# How a nanobody meets a DUF5615 protein

The starting design was a 113-residue nanobody, modelled with all three binding loops (CDRs) against a DUF5615 domain-containing protein. Every structure and outcome here came from computation, not from an experiment.

Target: MRFLLDENFPLGLIRALQSDGLAADHIITLGWRGASDKRIRERLQDAQIVFFTQDDDFLFGETVAAVVVLSRVRQSRTLKERIEIWRKAGRDLAQTSGVERLFELTDEGVLLPWQDAPSRS

Starting nanobody: QVQLVESGGGLVQPGRSLRLSCAASGYTYSPLLMAWYRQAPGKQRELVASILSTGKTKYADSVKGRFTISRDNGKNTVYLQMNSLKPEDTAVYYCNVRWTNYWGQGTQVTVSS

Here is the predicted structure of the unmutated complex.
Amino acid sequence: MRFLLDENFPLGLIRALQSDGLAADHIITLGWRGASDKRIRERLQDAQIVFFTQDDDFLFGETVAAVVVLSRVRQSRTLKERIEIWRKAGRDLAQTSGVERLFELTDEGVLLPWQDAPSRS
Amino acid sequence: QVQLVESGGGLVQPGRSLRLSCAASGYTYSPLLMAWYRQAPGKQRELVASILSTGKTKYADSVKGRFTISRDNGKNTVYLQMNSLKPEDTAVYYCNVRWTNYWGQGTQVTVSS
């Protein structure tokens, strides 16, 4: 499992995730600033990736093999608060054995999974 | 269990309007992204319109300005208002929770003189 952070996430989140033992990359540090949606989606055909984005428009496009997390964490929060919410979400995702492809991360730090196949008993 | 039920299809003359509805049940939370697809005979299913839980929308170029997608999150229902219908809009219309395999049975829309 590797985290990939979309370009408008703070770079300090990389170090925060790494300090928790989580592998993380960032669009900017990969040299992909301003990369096309197509370029990014090609990378996201790797099911080992967890992609953090704040861009609603990403969800309208083709689905990917990676897990996608749409963050709703408000920009009005301090940088420290936002990083703590995202790093907790990263830890929670790393402990998940199920493979949901899409999550919404609320401003309160709750991961709302979209269920791919609901349980039927 | 998750269920999607489409309604509102029918036979109409060109230039007329129809409103489709899709009721979603079996979800704990309102689905994040809902969409309408259509499939004409012998063609692949195509995306028509989609809407986020926030109300943000996207449309296929072929329907922009004529179709409007909307939703009622309190009822987990999505709508497609189809104005200025053309024979090319003839298809079975399906609703879908995007990023899932959950599909309704479809509702037929036929635009013919």

Numbering runs sequentially along each chain. The nanobody gathered around the target's helical Leu59 and Phe60, while its Leu32 and Trp99 also reached hydrophobic residues on nearby strands. Each variant was built on the best design so far, called the reference, and only improvements were carried forward.

## Phe60 and the CDR3 edge

K58Y/N101Y changed Lys58, which rested on target Phe60, and Asn101, which grazed target Asp116. In the prediction, the pair seemed to hurt binding badly. No reliable pose emerged to show which mutation was responsible.

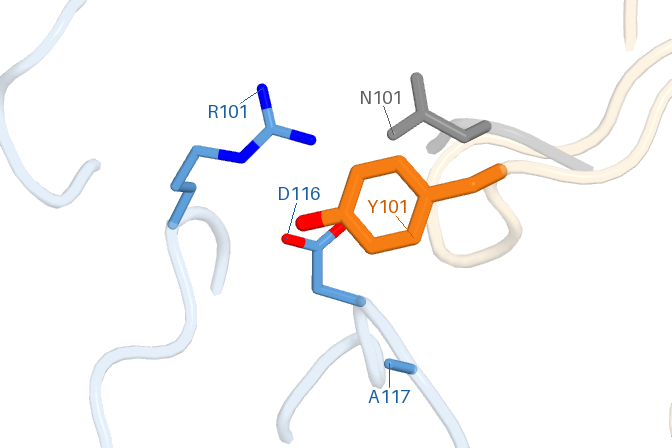
N101Y overlaid on the reference pose, with the old side chain gray, the new one orange and target Arg101, Asp116 and Ala117 blue. These views use one predicted model apiece and draw its polar contacts as dashes; some don't hold up in repeat predictions, and the text doesn't count them.

L33I/T57P/Y102F altered Leu33, against target Leu59 and Phe60; Thr57, skimming Phe60; and Tyr102, hydrogen-bonded to the target backbone at Asp116 and Ala117. The modelled interface was plausibly more stable, and this became the reference. Ile33 and Pro57 kept their predecessors' contacts, while Phe102 still lay against Asp116 without the hydrogen bonds. These contacts did not explain the gain.

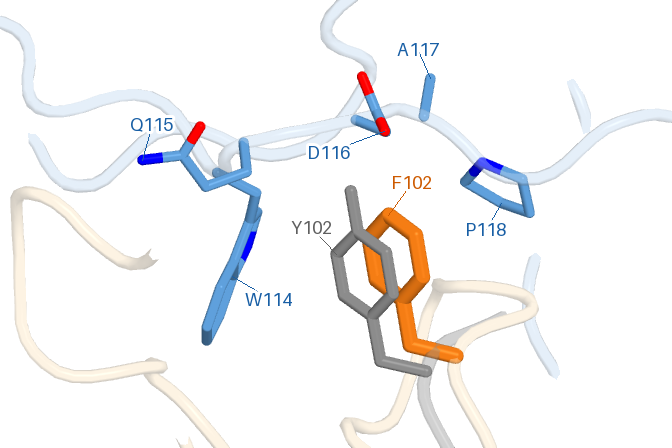
Y102F beside target Trp114 through Pro118.

P31T/R98M/N101S replaced Pro31, on target Trp114; Arg98, hydrogen-bonded to the backbone of target Phe60 and Gly61; and Asn101, brushing target Pro118 and Ser119. The predicted complex was likely far looser, with no settled pose. Methionine cannot donate arginine's side-chain hydrogen bonds, which may have contributed.

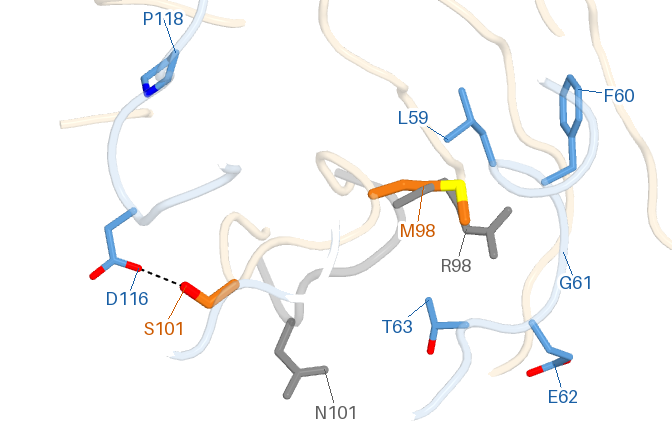
R98M and N101S with target Leu59 through Thr63, Asp116 and Pro118.

## The hydrophobic patch around Leu59

Y27Q/W99I changed Tyr27, which had no steady contact, and Trp99, which nestled among target Phe58, Leu59, Thr63, Val64, Val68 and Leu102 and hydrogen-bonded to Leu59's backbone. By the model's reckoning, this was a much weaker binder. Its placement was uncertain, but isoleucine may have covered the patch less well than a flat ring.

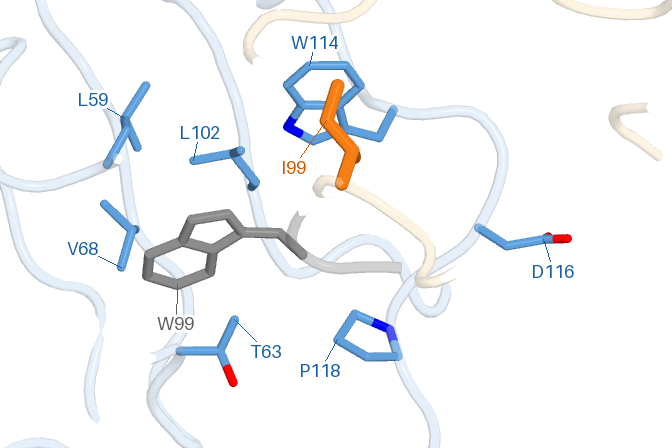
W99I overlaid on the reference pose near target Leu59, Thr63, Val68 and Leu102.

Y29W/L52Y/W99L replaced the same tryptophan along with Tyr29, on target Leu112, and Leu52, on target Asp56, Leu59 and Phe60. The variant was expected to bind far less tightly and had no dependable pose. Either losing the ring at 99 or crowding by the two larger residues could have been responsible.

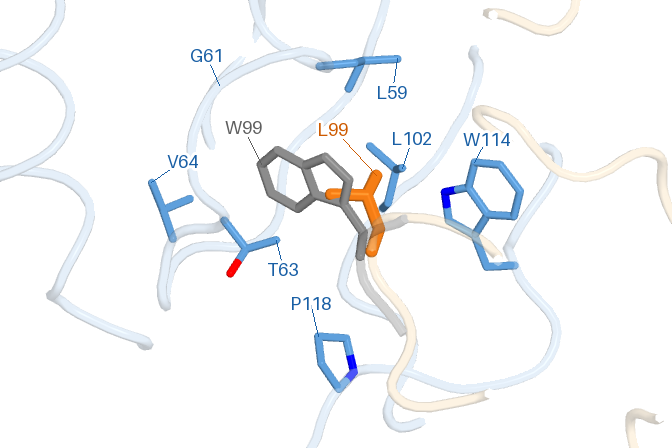
W99L overlaid on the reference pose near target Leu59, Thr63, Val64 and Leu102.

## The strands and the rim

L32I/S50R/F102W involved Leu32, which spanned target Leu59, Leu70, Leu102, Glu104 and Trp114; Ser50, on target Phe60; and Phe102, on target Asp116. Predicted binding fell sharply, leaving no clear pose. Isoleucine branches closer to the backbone than leucine and may have fitted poorly, though both other mutations added bulk.

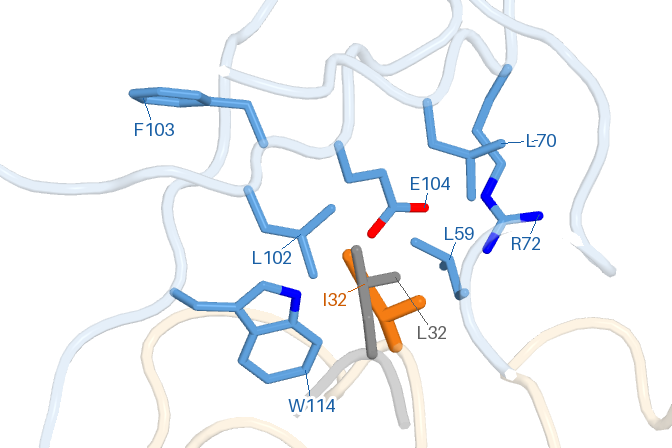
L32I among target Leu59, Leu70, Leu102 and Glu104.

N101D/F102Y changed Asn101, lightly touching target Pro118 and Ser119, and reverted Phe102, on target Asp116. The computed interface was plausibly more stable, and both mutations joined the reference. Neither new residue held a steady target contact, so the reason remained unclear.

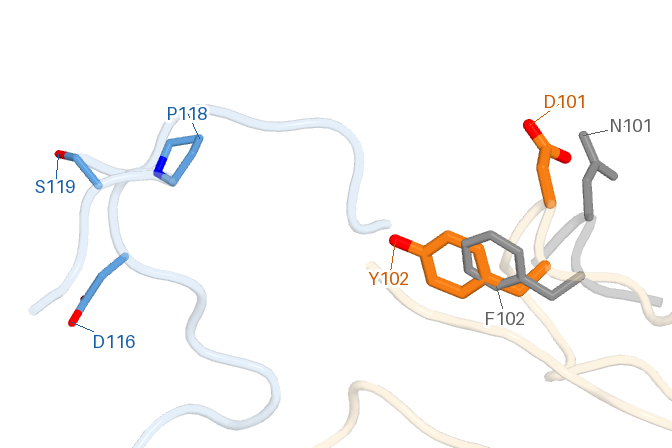
N101D and F102Y with target Asp116, Pro118 and Ser119.

## Around the target helix

S50F/K56R/W99T altered Ser50 and Lys56, both on target Phe60, and Trp99 in the hydrophobic patch. Lys56 also formed a salt bridge with target Asp57. The complex was predicted to be far looser and could not be placed reliably. Arginine preserved the charge, so small, polar threonine at 99 and bulk at 50 were likelier suspects.

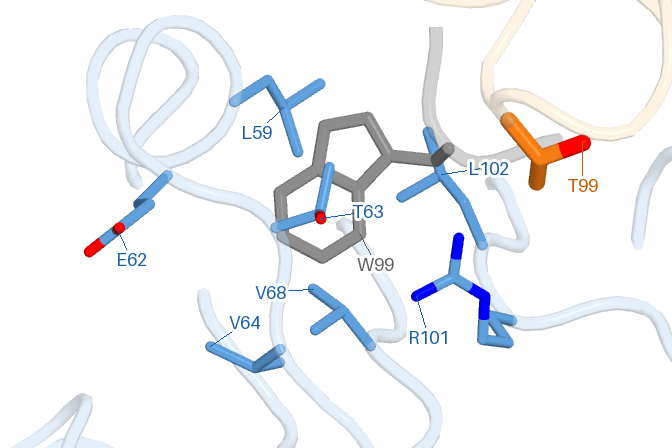
W99T overlaid on the reference pose near target Leu59, Thr63, Val64 and Val68.

Y27T/W99F changed the noncontacting Tyr27 and put a smaller ring where Trp99 met the patch. The model judged it a much weaker binder, without a trustworthy pose. Phenylalanine lacks tryptophan's hydrogen-bond donor, but Tyr27 might instead have been supporting CDR1's shape. This pair could not separate the two.

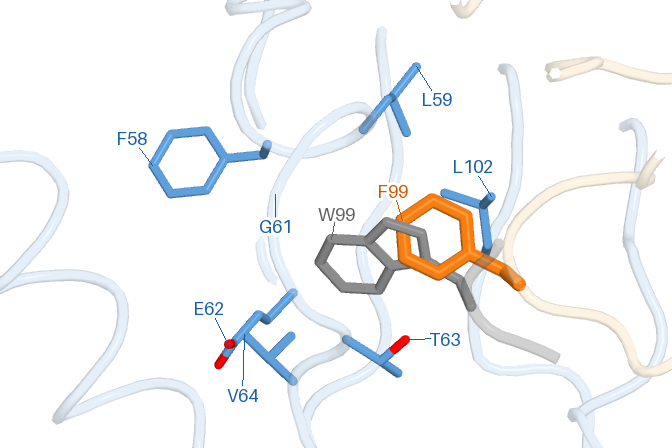
W99F with target Phe58, Leu59, Thr63, Val64 and Leu102.

Y29I/S53D/K58F replaced Tyr29, on target Leu112; Ser53, grazing target Arg72; and Lys58, on target Phe60. Expected binding was far weaker, and the pose unresolved. Lost packing at 29 or the shift toward negative charge in CDR2 may have mattered.

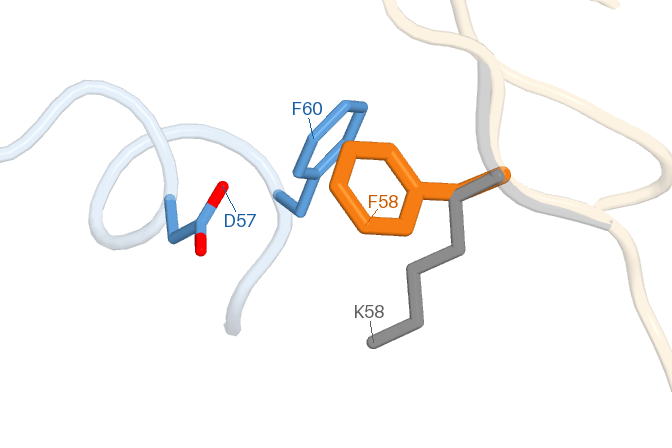
K58F overlaid on the reference pose beside target Asp57 and Phe60.

I33N/R98N/T100I changed Ile33, on target Leu59 and Phe60; Arg98, bonded to the target backbone; and Thr100, which had no lasting contact. The combination seemed to hurt modelled binding severely, and no firm pose emerged. Asparagine was plausibly too polar at 33 and too short at 98.

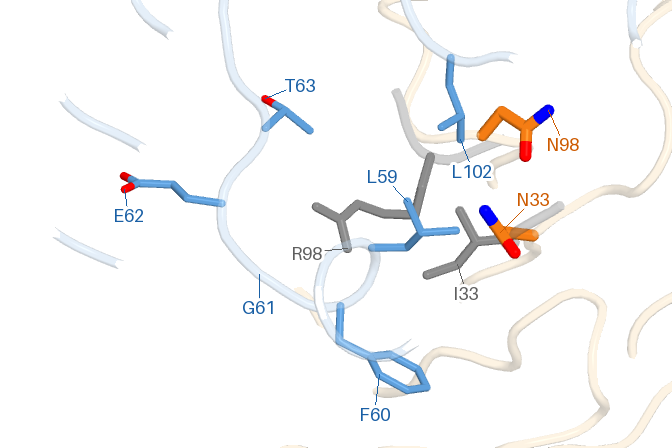
I33N and R98N overlaid on the reference pose near target Leu59, Phe60 and Gly61.

## Between helix and strands

L32W/S50D/L52Y altered Leu32, which bridged target Leu59 and the strands, plus Ser50 and Leu52, both against target Phe60. The predicted interface was much less stable, with no convincing pose. Large rings may have overfilled spaces suited to leucine, and aspartate would have put a charge beside a nonpolar ring.

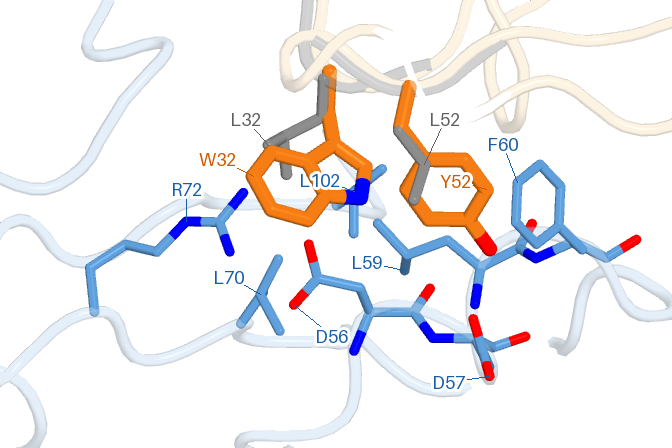
L32W and L52Y overlaid on the reference pose near target Asp56, Leu59, Phe60 and Leu70.

S53R/T54S/W99F changed Ser53 and Thr54, both just reaching target Arg72, and Trp99 in the patch. Thr54 also brushed target Asp56. The modelled complex was likely tighter, and this became the reference. Arg53 formed a salt bridge with target Glu104, perhaps outweighing its closeness to the positive Arg72. Ser54 had no steady contact, and Ser50 eased away from target Phe60.

Phe99 touched target Leu59, Thr63 and Leu102, a smaller footprint without the hydrogen bond. Since W99F was tolerated here, the earlier Y27T/W99F loss may have come from Y27T, or phenylalanine may have needed its new companions.

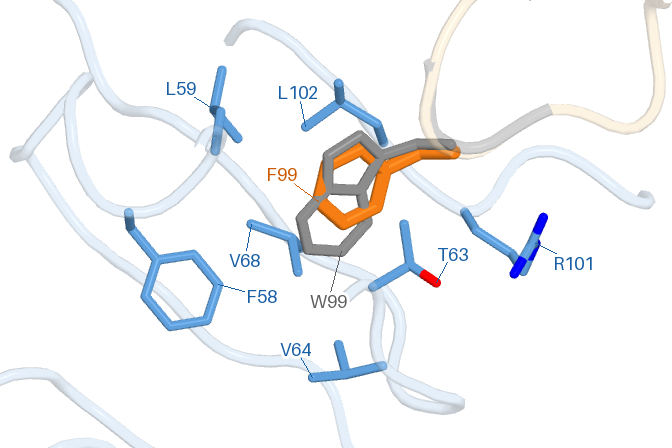
W99F amid target Leu59, Thr63, Val68, Arg101 and Leu102.

## The side chains flanking Leu59 and Phe60

I33Y/K58Y/F99W put tyrosines at Ile33 and Lys58, both on target Phe60, and restored tryptophan where Phe99 met the patch. By the model's reckoning, binding was far weaker, with no clear pose. Tryptophan had served in earlier references, so suspicion fell on the tyrosines. Every variant with a ring at 58 fared poorly, though none isolated it.

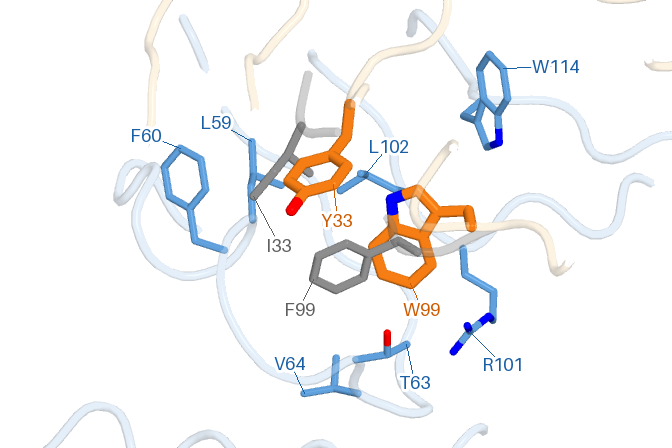
I33Y and F99W with target Leu59, Phe60, Thr63 and Leu102.

Y29N/L52R/F99W paired that reversion with changes to Leu52, on the target helix, and Tyr29, which now hydrogen-bonded to target Glu104 and lay against Leu112 and Pro113. The variant was expected to bind much less tightly and lacked a reliable pose. Asparagine probably lacked tyrosine's reach, while arginine brought charge to a partly hydrophobic contact.

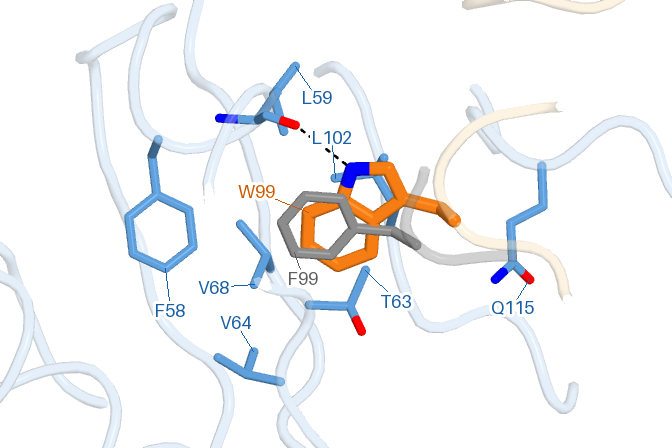
F99W near target Phe58, Leu59, Val64, Val68 and Leu102.

L32Q/R98V replaced Leu32, seated among target leucines, and Arg98, now bonded to the backbone of target Leu59, Phe60 and Gly61. Computed binding suffered greatly, and the pose was uncertain. Both swaps plausibly mismatched their surroundings: glutamine made a greasy contact polar, and valine's side chain could offer no hydrogen bonds.

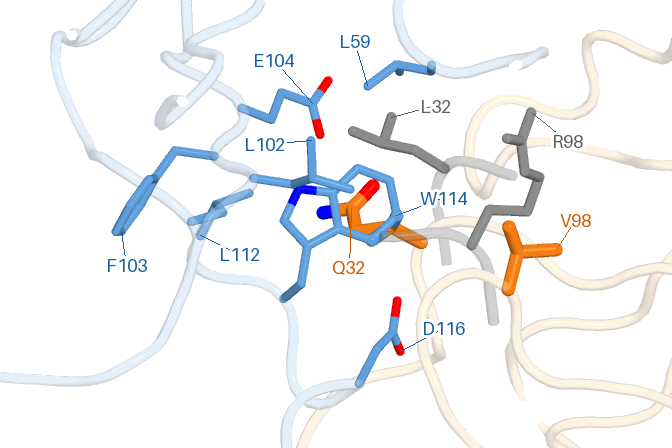
L32Q and R98V with target Leu59, Leu102, Glu104 and Trp114.

I33W/S50E/K56L changed Ile33, on target Leu59 and Phe60; Ser50, only skimming Phe60; and Lys56, paired with target Asp57. The modelled interface was far less stable, with no settled placement. Crowding at 33, an acid near Phe60 and the lost salt bridge were all possible causes.

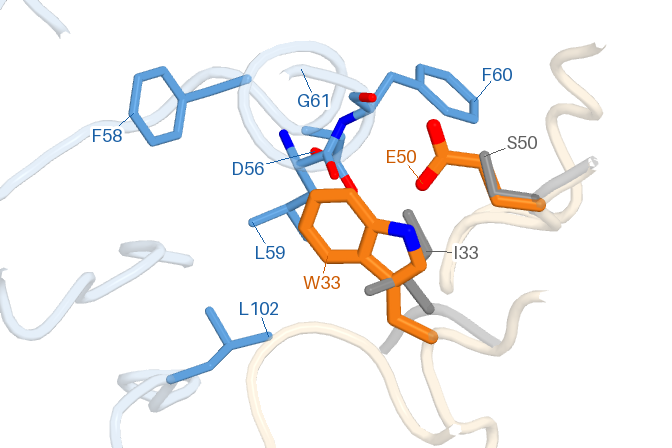
I33W and S50E overlaid on the reference pose near target Asp56, Leu59 and Phe60.

## The whole interface

The best design came from the S53R/T54S/W99F variant and differed from the start by L33I/S53R/T54S/T57P/W99F/N101D. It was predicted to bind far better than the start, in a confident pose where its Asp101 also formed a salt bridge with target Arg101.

Final nanobody: QVQLVESGGGLVQPGRSLRLSCAASGYTYSPLIMAWYRQAPGKQRELVASILRSGKPKYADSVKGRFTISRDNGKNTVYLQMNSLKPEDTAVYYCNVRFTDYWGQGTQVTVSS

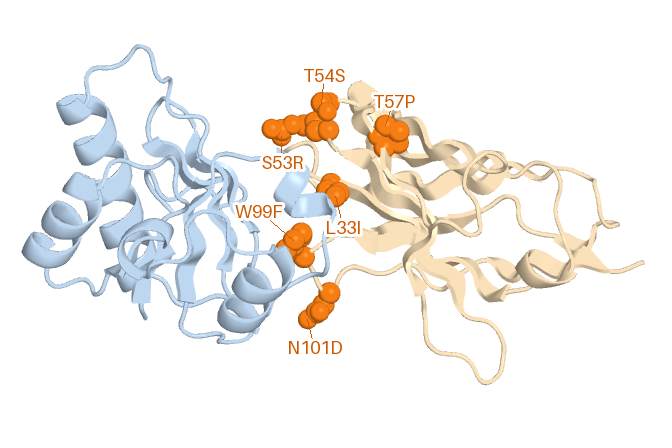
The final complex, with the target pale blue, the nanobody pale orange and side chains differing from the start as orange spheres.

The predictions favored a hydrophobic core over target Leu59, Phe60 and Leu102, built from nanobody leucines at 32 and 52, isoleucine or leucine at 33, and an aromatic ring at 99. Around it, they favored Tyr29 on target Leu112, Lys58 on target Phe60 and Arg98 bonding to the target backbone. Complementary charges completed the rim, with nanobody Arg53, Lys56 and Asp101 facing target Glu104, Asp57 and Arg101, respectively.

Because mutations always came in groups, the warnings are inferences. The predictions disfavored variants with large rings or polar residues at nanobody positions 32, 33 and 52, bulky or charged residues at 50, a ring at 58, a nonaromatic residue at 99, or a replacement for Arg98.